The target is the DNA polymerase beta domain protein region from Methanoplanus limicola.

Target sequence: MLNTAKKFSELIRLKFRDKIKDIIVFGSVARHEETEMSDIDILVITKISDFRLKHSIISEAFDMSIESGHYISVKVLDETEYQKKKYLSFFRNISADGIAV

Starting minibinder sequence: MRLSRREREEKIRRFVREIRELKDQLLDAGIREMGMEFERMARAIEAHKEPVVAERAVKWAWHQYAPDADPEAFRVLERLLRLYRELRRALQ

Predicted structure:
Amino acid sequence: MLNTAKKFSELIRLKFRDKIKDIIVFGSVARHEETEMSDIDILVITKISDFRLKHSIISEAFDMSIESGHYISVKVLDETEYQKKKYLSFFRNISADGIAV
Amino acid sequence: MRLSRREREEKIRRFVREIRELKDQLLDAGIREMGMEFERMARAIEAHKEPVVAERAVKWAWHQYAPDADPEAFRVLERLLRLYRELRRALQ
Repeated sequence: MLNTAKKFSELIRLKFRDKIKDIIVFGSVARHEETEMSDIDILVITKISDFRLKHSIISEAFDMSIESGHYISVKVLDETEYQKKKYLSFFRNISADGIAV
Repeated sequence: MRLSRREREEKIRRFVREIRELKDQLLDAGIREMGMEFERMARAIEAHKEPVVAERAVKWAWHQYAPDADPEAFRVLERLLRLYRELRRALQ
């Protein structure tokens, strides 16, 4: 599952290039606790606030999930949104346990 | 008695229409990202016309949206699951 997350990161960075700041795997895959039924949880931080970019990233996760049968669940925040939310417990756990890909 | 290919595709087309009704509800409620993704789901299921695609799409939507859904979005997700279960029964 980490390899699938890395393939997703490669695709996103190729397609959206310098609009992507960070891509971080979190949840059970990042903690090495995943089962065959686990989601691949990914946070994408973008450099710009752009709804079409956000939707495109979510749509790529959908497409890869359908093709692979591994469920890629993405959260997409621009940098400003991330800075406002990073102190919430959910995002603090990502900062603690996440794997940059 | 197993359904013919035409009968299975008709059941899947009905499910696609139901997803589009849910998309319209999401857009009317101002839940734009989820609504646009429901349209993408509808298109993928419509294009492939395979039960496995419907299953993968519904599971993906639940995992993507349910953890953070406000009450209105969550009600739409519950209805999606109910409609999918009806489809699954109709295809057996």

All structures here are computed rather than measured, and each gain or loss in binding reflects how a structure prediction model rates the variant's interface.

The first candidate, R56K, is expected to be a weaker binder than the starting design, which remains the parent sequence until a change improves on it. Arg56, in binder helix 3, hydrogen bonds to the backbone of target Ile66 and rests against Ile66 and Gly69. Lysine keeps the charge but yields no reliable pose, suggesting that arginine's reach or its guanidinium group matters.

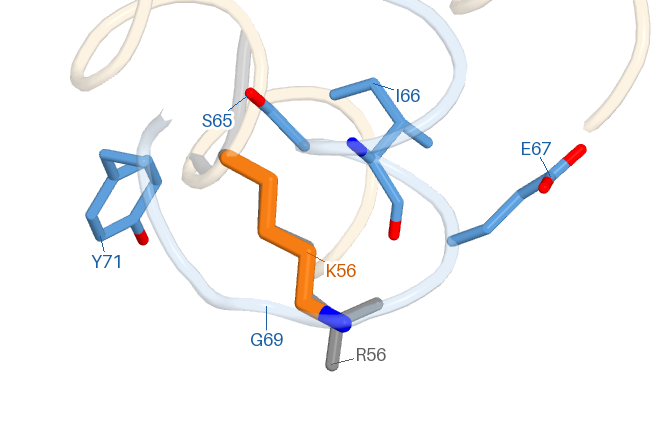
R56K overlaid on the parent's pose, with the old side chain gray, the new one orange, and target residues including Ile66 and Gly69 blue. These views use one predicted model apiece and draw its polar contacts as dashes; the text follows the consensus of the predictions, so the two can differ.

E33D is also expected to give a weaker binder. In binder helix 2, Glu33 forms a salt bridge with target Lys54 and lies against Phe51 and Ile58. The variant cannot be placed with confidence; aspartate, one methylene shorter, may struggle to serve both roles.

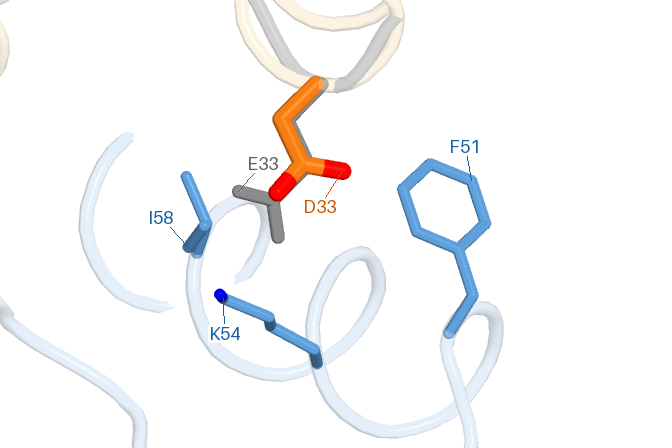
E33D overlaid on the parent's pose, beside target Phe51, Lys54 and Ile58.

With R32P, the expectation is a weaker binder. Arg32 of binder helix 2 leans on target Phe51, whereas the proline variant has no dependable pose. Proline lacks the backbone amide hydrogen that a helix uses, so it probably disturbs the helix itself.

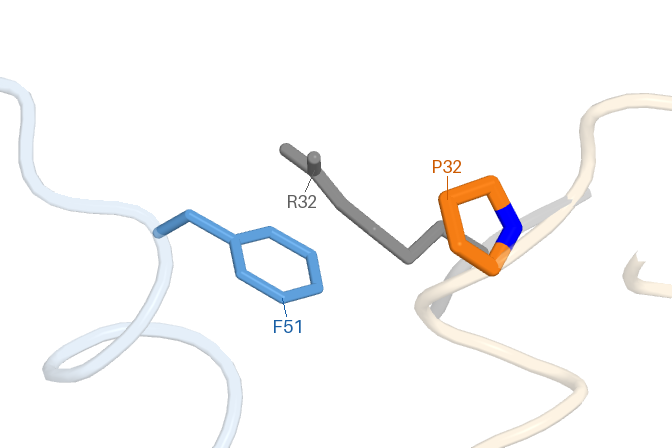
R32P superimposed on the parent's pose, near target Phe51.

Candidate Q64D is expected to be a much weaker binder. Gln64, in binder helix 3, hydrogen bonds to the backbone of target Val74. Aspartate is shorter and has no side-chain donor, which could explain why no convincing complex emerges.

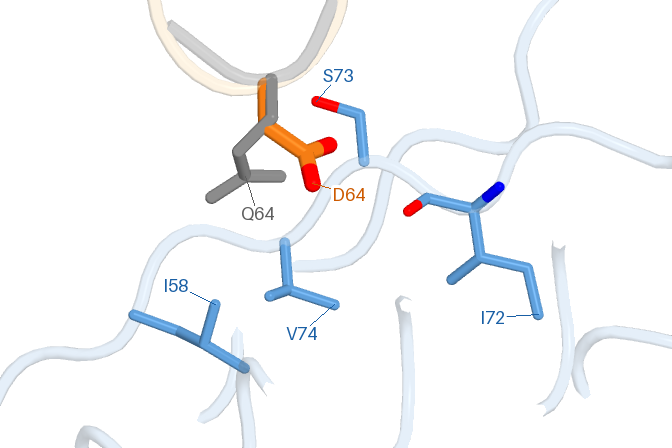
Q64D laid onto the parent's pose, with target Ile72, Ser73 and Val74.

A much weaker binder is likewise expected from R56S+Q64M. Both original binder side chains hydrogen bond to the target backbone, at Ile66 and Val74 respectively, and without them the placement is uncertain. Serine is probably too short and methionine lacks glutamine's amide, but their shares of the loss cannot be separated.

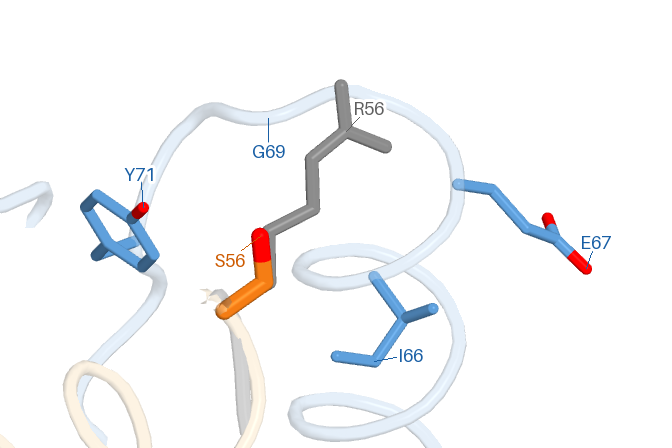
R56S from the double variant, overlaid on the parent's pose near target Ile66 and Gly69.

R40D is expected to make the design a weaker binder. Arg40 of binder helix 2 touches target Ser59 and Phe62 and forms a salt bridge with Asp63. There is no trustworthy pose to inspect, but aspartate would plausibly turn that attraction into repulsion.

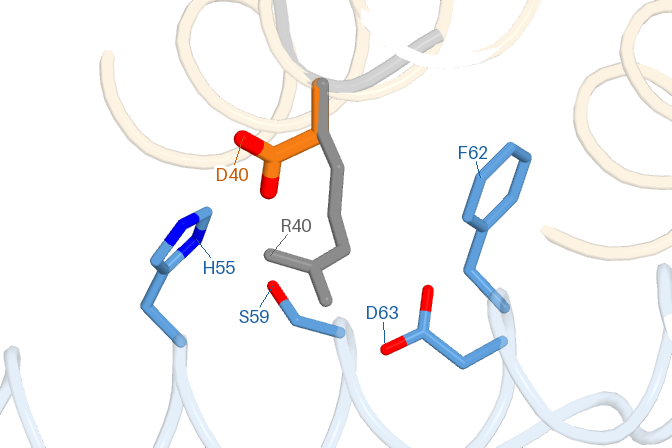
R40D superimposed on the parent's pose, facing target Ser59, Phe62 and Asp63.

For A57R, a much weaker binder is expected. Ala57, in binder helix 3, sits against the ring of target Phe62. The variant is not docked with any certainty, perhaps because a long, charged side chain cannot fit where a methyl group did.

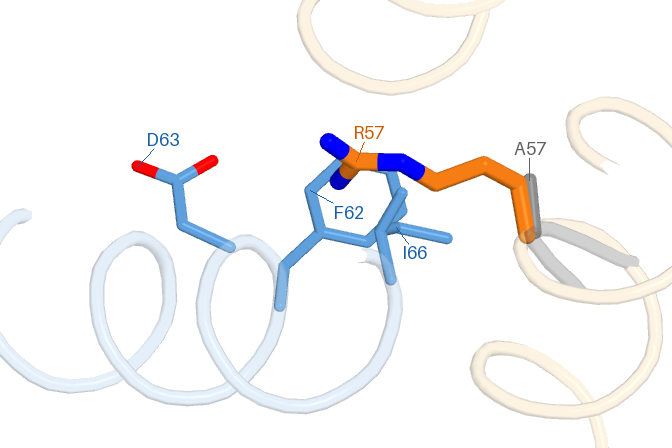
A57R laid onto the parent's pose, beside target Phe62, Asp63 and Ile66.

The M36E candidate is expected to be a weaker binder. Met36 of binder helix 2 lies across target Phe51 and His55. Glutamate leaves the pose unresolved, and its charge may be poorly accommodated beside these rings.

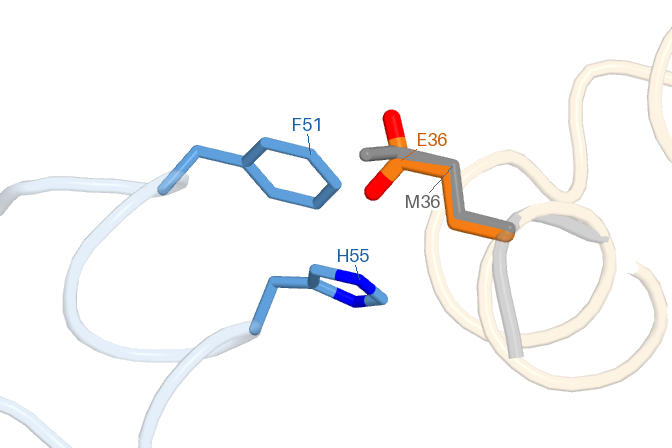
M36E overlaid on the parent's pose, with target Phe51 and His55.

Reversing a charge with E33K is expected to produce a weaker binder. Binder Glu33 pairs with target Lys54, so a lysine here would probably be repelled, although the modelled complex is too uncertain to show this.

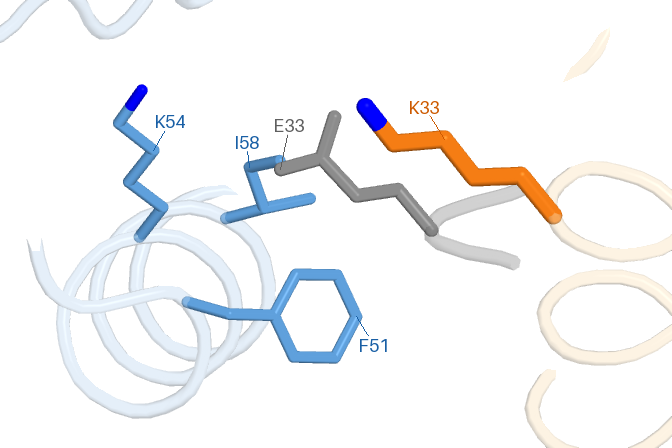
E33K beside target Phe51, Lys54 and Ile58.

Together, E33T+M36N are expected to yield a weaker binder, so the starting design is still the parent sequence. Threonine cannot reproduce the salt bridge to target Lys54, and asparagine offers Phe51 and His55 less nonpolar surface than methionine does. Either or both could be responsible, and no firm pose is available to help.

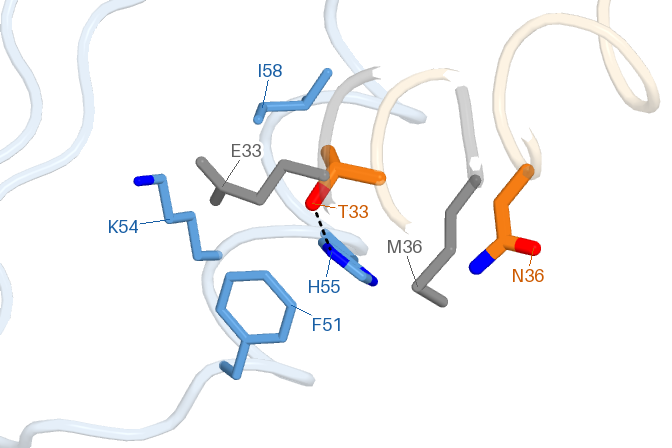
E33T+M36N near target Phe51, Lys54, His55 and Ile58.

Candidate H63R is expected to be a stronger binder and becomes the parent sequence. His63, in binder helix 3, touches and hydrogen bonds to Asp39 in a target loop. Arginine forms a salt bridge with that aspartate, hydrogen bonds to the backbone of target Met37 and also meets Tyr71. Its length and positive charge appear to suit this acidic site. Nearby, binder Trp60 trades contact with target Ala61 for contact with Tyr71.

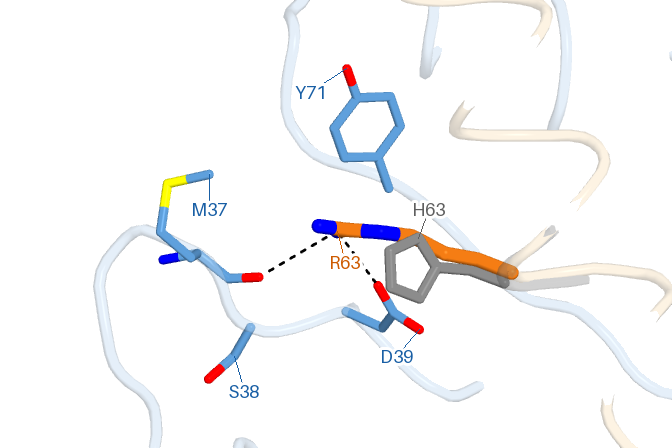
H63R with target Met37, Ser38, Asp39 and Tyr71.

With K59D, a stronger binder is again expected, and the change is carried forward. Lys59 of binder helix 3 only rests against target Tyr71. Aspartate keeps that contact and adds a hydrogen bond, the likely source of the gain, since a carboxylate is a good acceptor for a tyrosine hydroxyl.

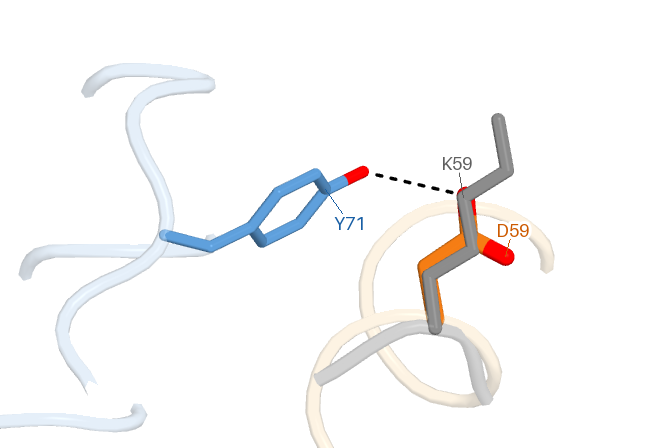
K59D next to target Tyr71.

R40Y is expected to give a stronger binder and joins the parent sequence. Tyrosine preserves arginine's contacts with target Ser59 and Phe62, and replaces the salt bridge to Asp63 with packing and a hydrogen bond. A ring tipped with a hydroxyl seems well matched to neighboring aromatic and acidic residues. Elsewhere, binder Glu33 regains its salt bridge to target Lys54 and binder Glu37 its contact with Ile58, while binder Trp60 loses a hydrogen bond to target Ser65.

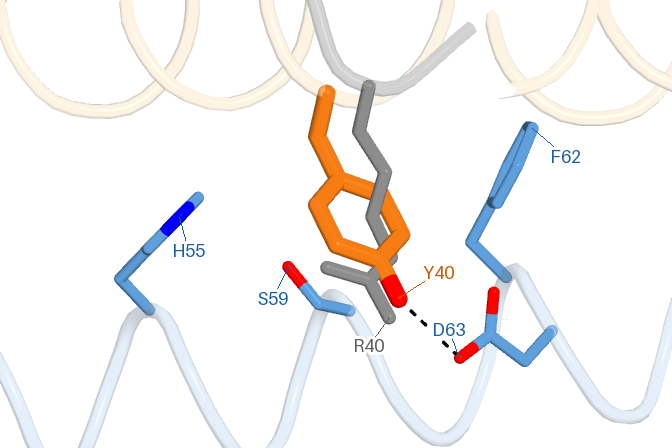
R40Y facing target Ser59, Phe62 and Asp63.

The M36A+A44Y candidate is expected to be a stronger binder, and both helix 2 changes are kept. Though smaller than methionine, binder Ala36 still touches target Phe51 and His55. Binder Ala44 reaches only target Phe62, whereas tyrosine extends to Ile66 as well. Broader coverage of this hydrophobic patch is a plausible explanation, but neither change is tested alone.

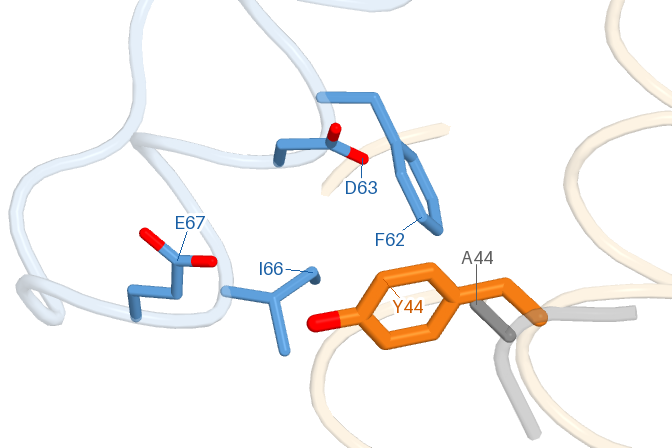
A44Y beside target Phe62, Asp63, Ile66 and Glu67.

From R8Q+E37V, a stronger binder is expected, and the pair enters the parent sequence. Position 8, in binder helix 1, has no persistent target contact before or after. In helix 2, Glu37 hydrogen bonds to target His55 and Ser59 and touches Ile58. Valine retains only the Ile58 contact, and binder Ala36 loses touch with target His55. These losses do not explain the gain; avoiding a partly buried charge may help, but the two changes are not separated.

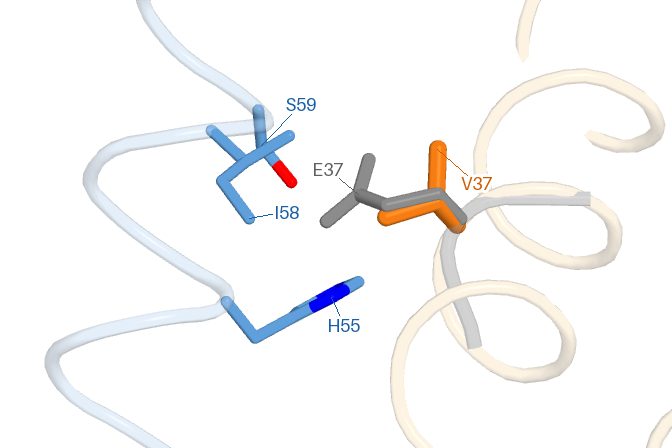
E37V near target His55, Ile58 and Ser59.

R32I+Y65F is expected to bind about as well as the parent sequence and is not adopted. Isoleucine meets target Phe51 as arginine does. Tyr65, in binder helix 3, only grazes target Ile58, and phenylalanine makes no lasting contact. Neither the charge at 32 nor the hydroxyl at 65 seems essential, unless their effects cancel.

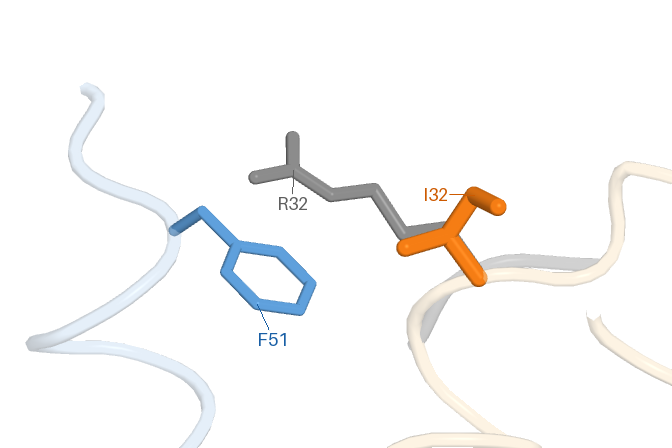
R32I next to target Phe51.

For Y40M+Y44Q, the expectation is a much weaker binder, and the parent sequence keeps its tyrosines. Binder Met40 still touches target Ser59 and Phe62 but loses the packing and hydrogen bond with Asp63. Binder Gln44 keeps Phe62 and makes its own hydrogen bond to Asp63, yet gives up Ile66. Binder Trp60 also parts from target Tyr71. Because Asp63 still has a partner, reduced packing is the likelier cause, though neither position can be singled out.

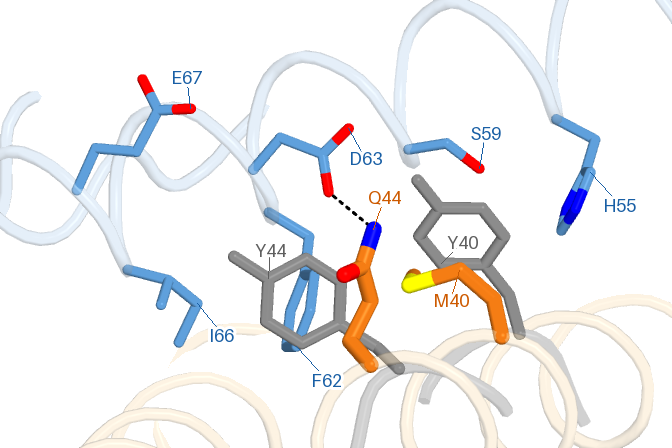
Y40M+Y44Q with target Ser59, Phe62, Asp63 and Ile66.

R32A is expected to leave binding essentially unchanged, so the parent sequence stands. Even alanine maintains the contact with target Phe51. This supports the inference that proline's earlier penalty comes from its effect on the backbone rather than from the loss of arginine.

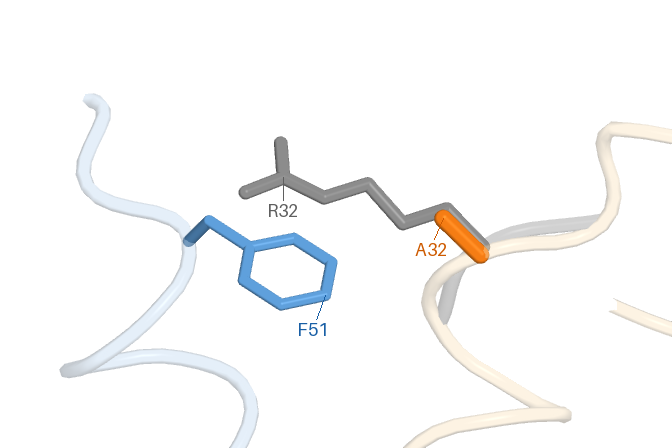
R32A beside target Phe51.

Candidate Y65M is expected to be a much weaker binder and is set aside. Binder Tyr65 merely brushes target Ile58, so its target contacts do not explain why methionine leaves no credible pose. Since phenylalanine is tolerated alongside R32I, an aromatic ring here may support the binder's own structure.

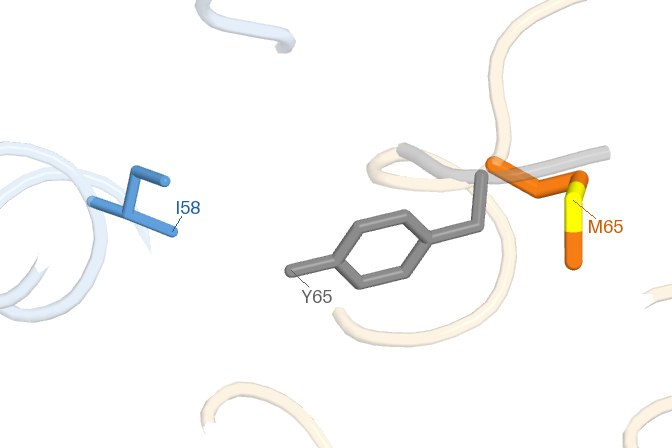
Y65M overlaid on the parent's pose, near target Ile58.

The best design overall carries R8Q+M36A+E37V+R40Y+A44Y+K59D+H63R. Its interface is predicted with confidence, and it is expected to be a much stronger binder than the starting design.

Final sequence: MRLSRREQEEKIRRFVREIRELKDQLLDAGIREMGAVFEYMARYIEAHKEPVVAERAVDWAWRQYAPDADPEAFRVLERLLRLYRELRRALQ

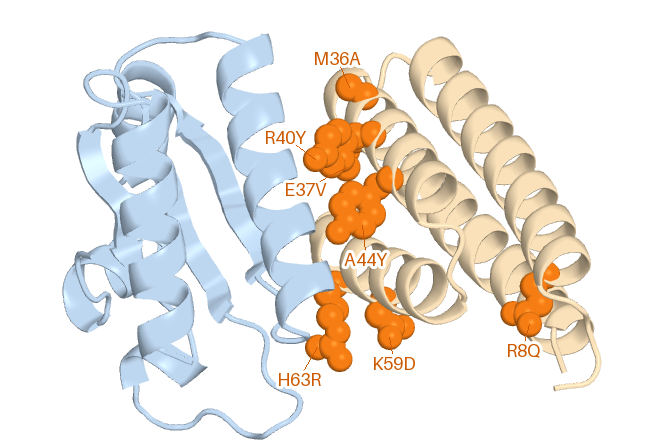
The final complex, with the target pale blue, the binder pale orange, and side chains that differ from the start as orange spheres.

The predictions favor a binder that covers the target's hydrophobic helical face at Ile58, Phe62 and Ile66 while supplying polar partners around it. In binder helix 2, this means tyrosines at 40 and 44 over Phe62, the first also hydrogen bonding to target Asp63, and a glutamate at 33 beside target Lys54. Small nonpolar residues fit at 36 and 37, although the evidence for them, as for Tyr44, comes from paired changes. Position 32 tolerates side chains of quite different sizes.

In binder helix 3, the favored design has a small Ala57 against target Phe62, with Arg56 and Gln64 hydrogen bonding to the target backbone. Binder Asp59 accepts a hydrogen bond from target Tyr71, binder Arg63 pairs with target Asp39, and position 65 stays aromatic. Binder Trp60, spanning target Ile58, Phe62, Ser65 and Tyr71, and binder Asp68, paired with target Lys75, also look important but are never varied. The predictions disfavor proline at 32, aspartate or lysine at 33, acidic residues at 36, 40 or 64, lysine at 56, arginine at 57 and methionine at 65.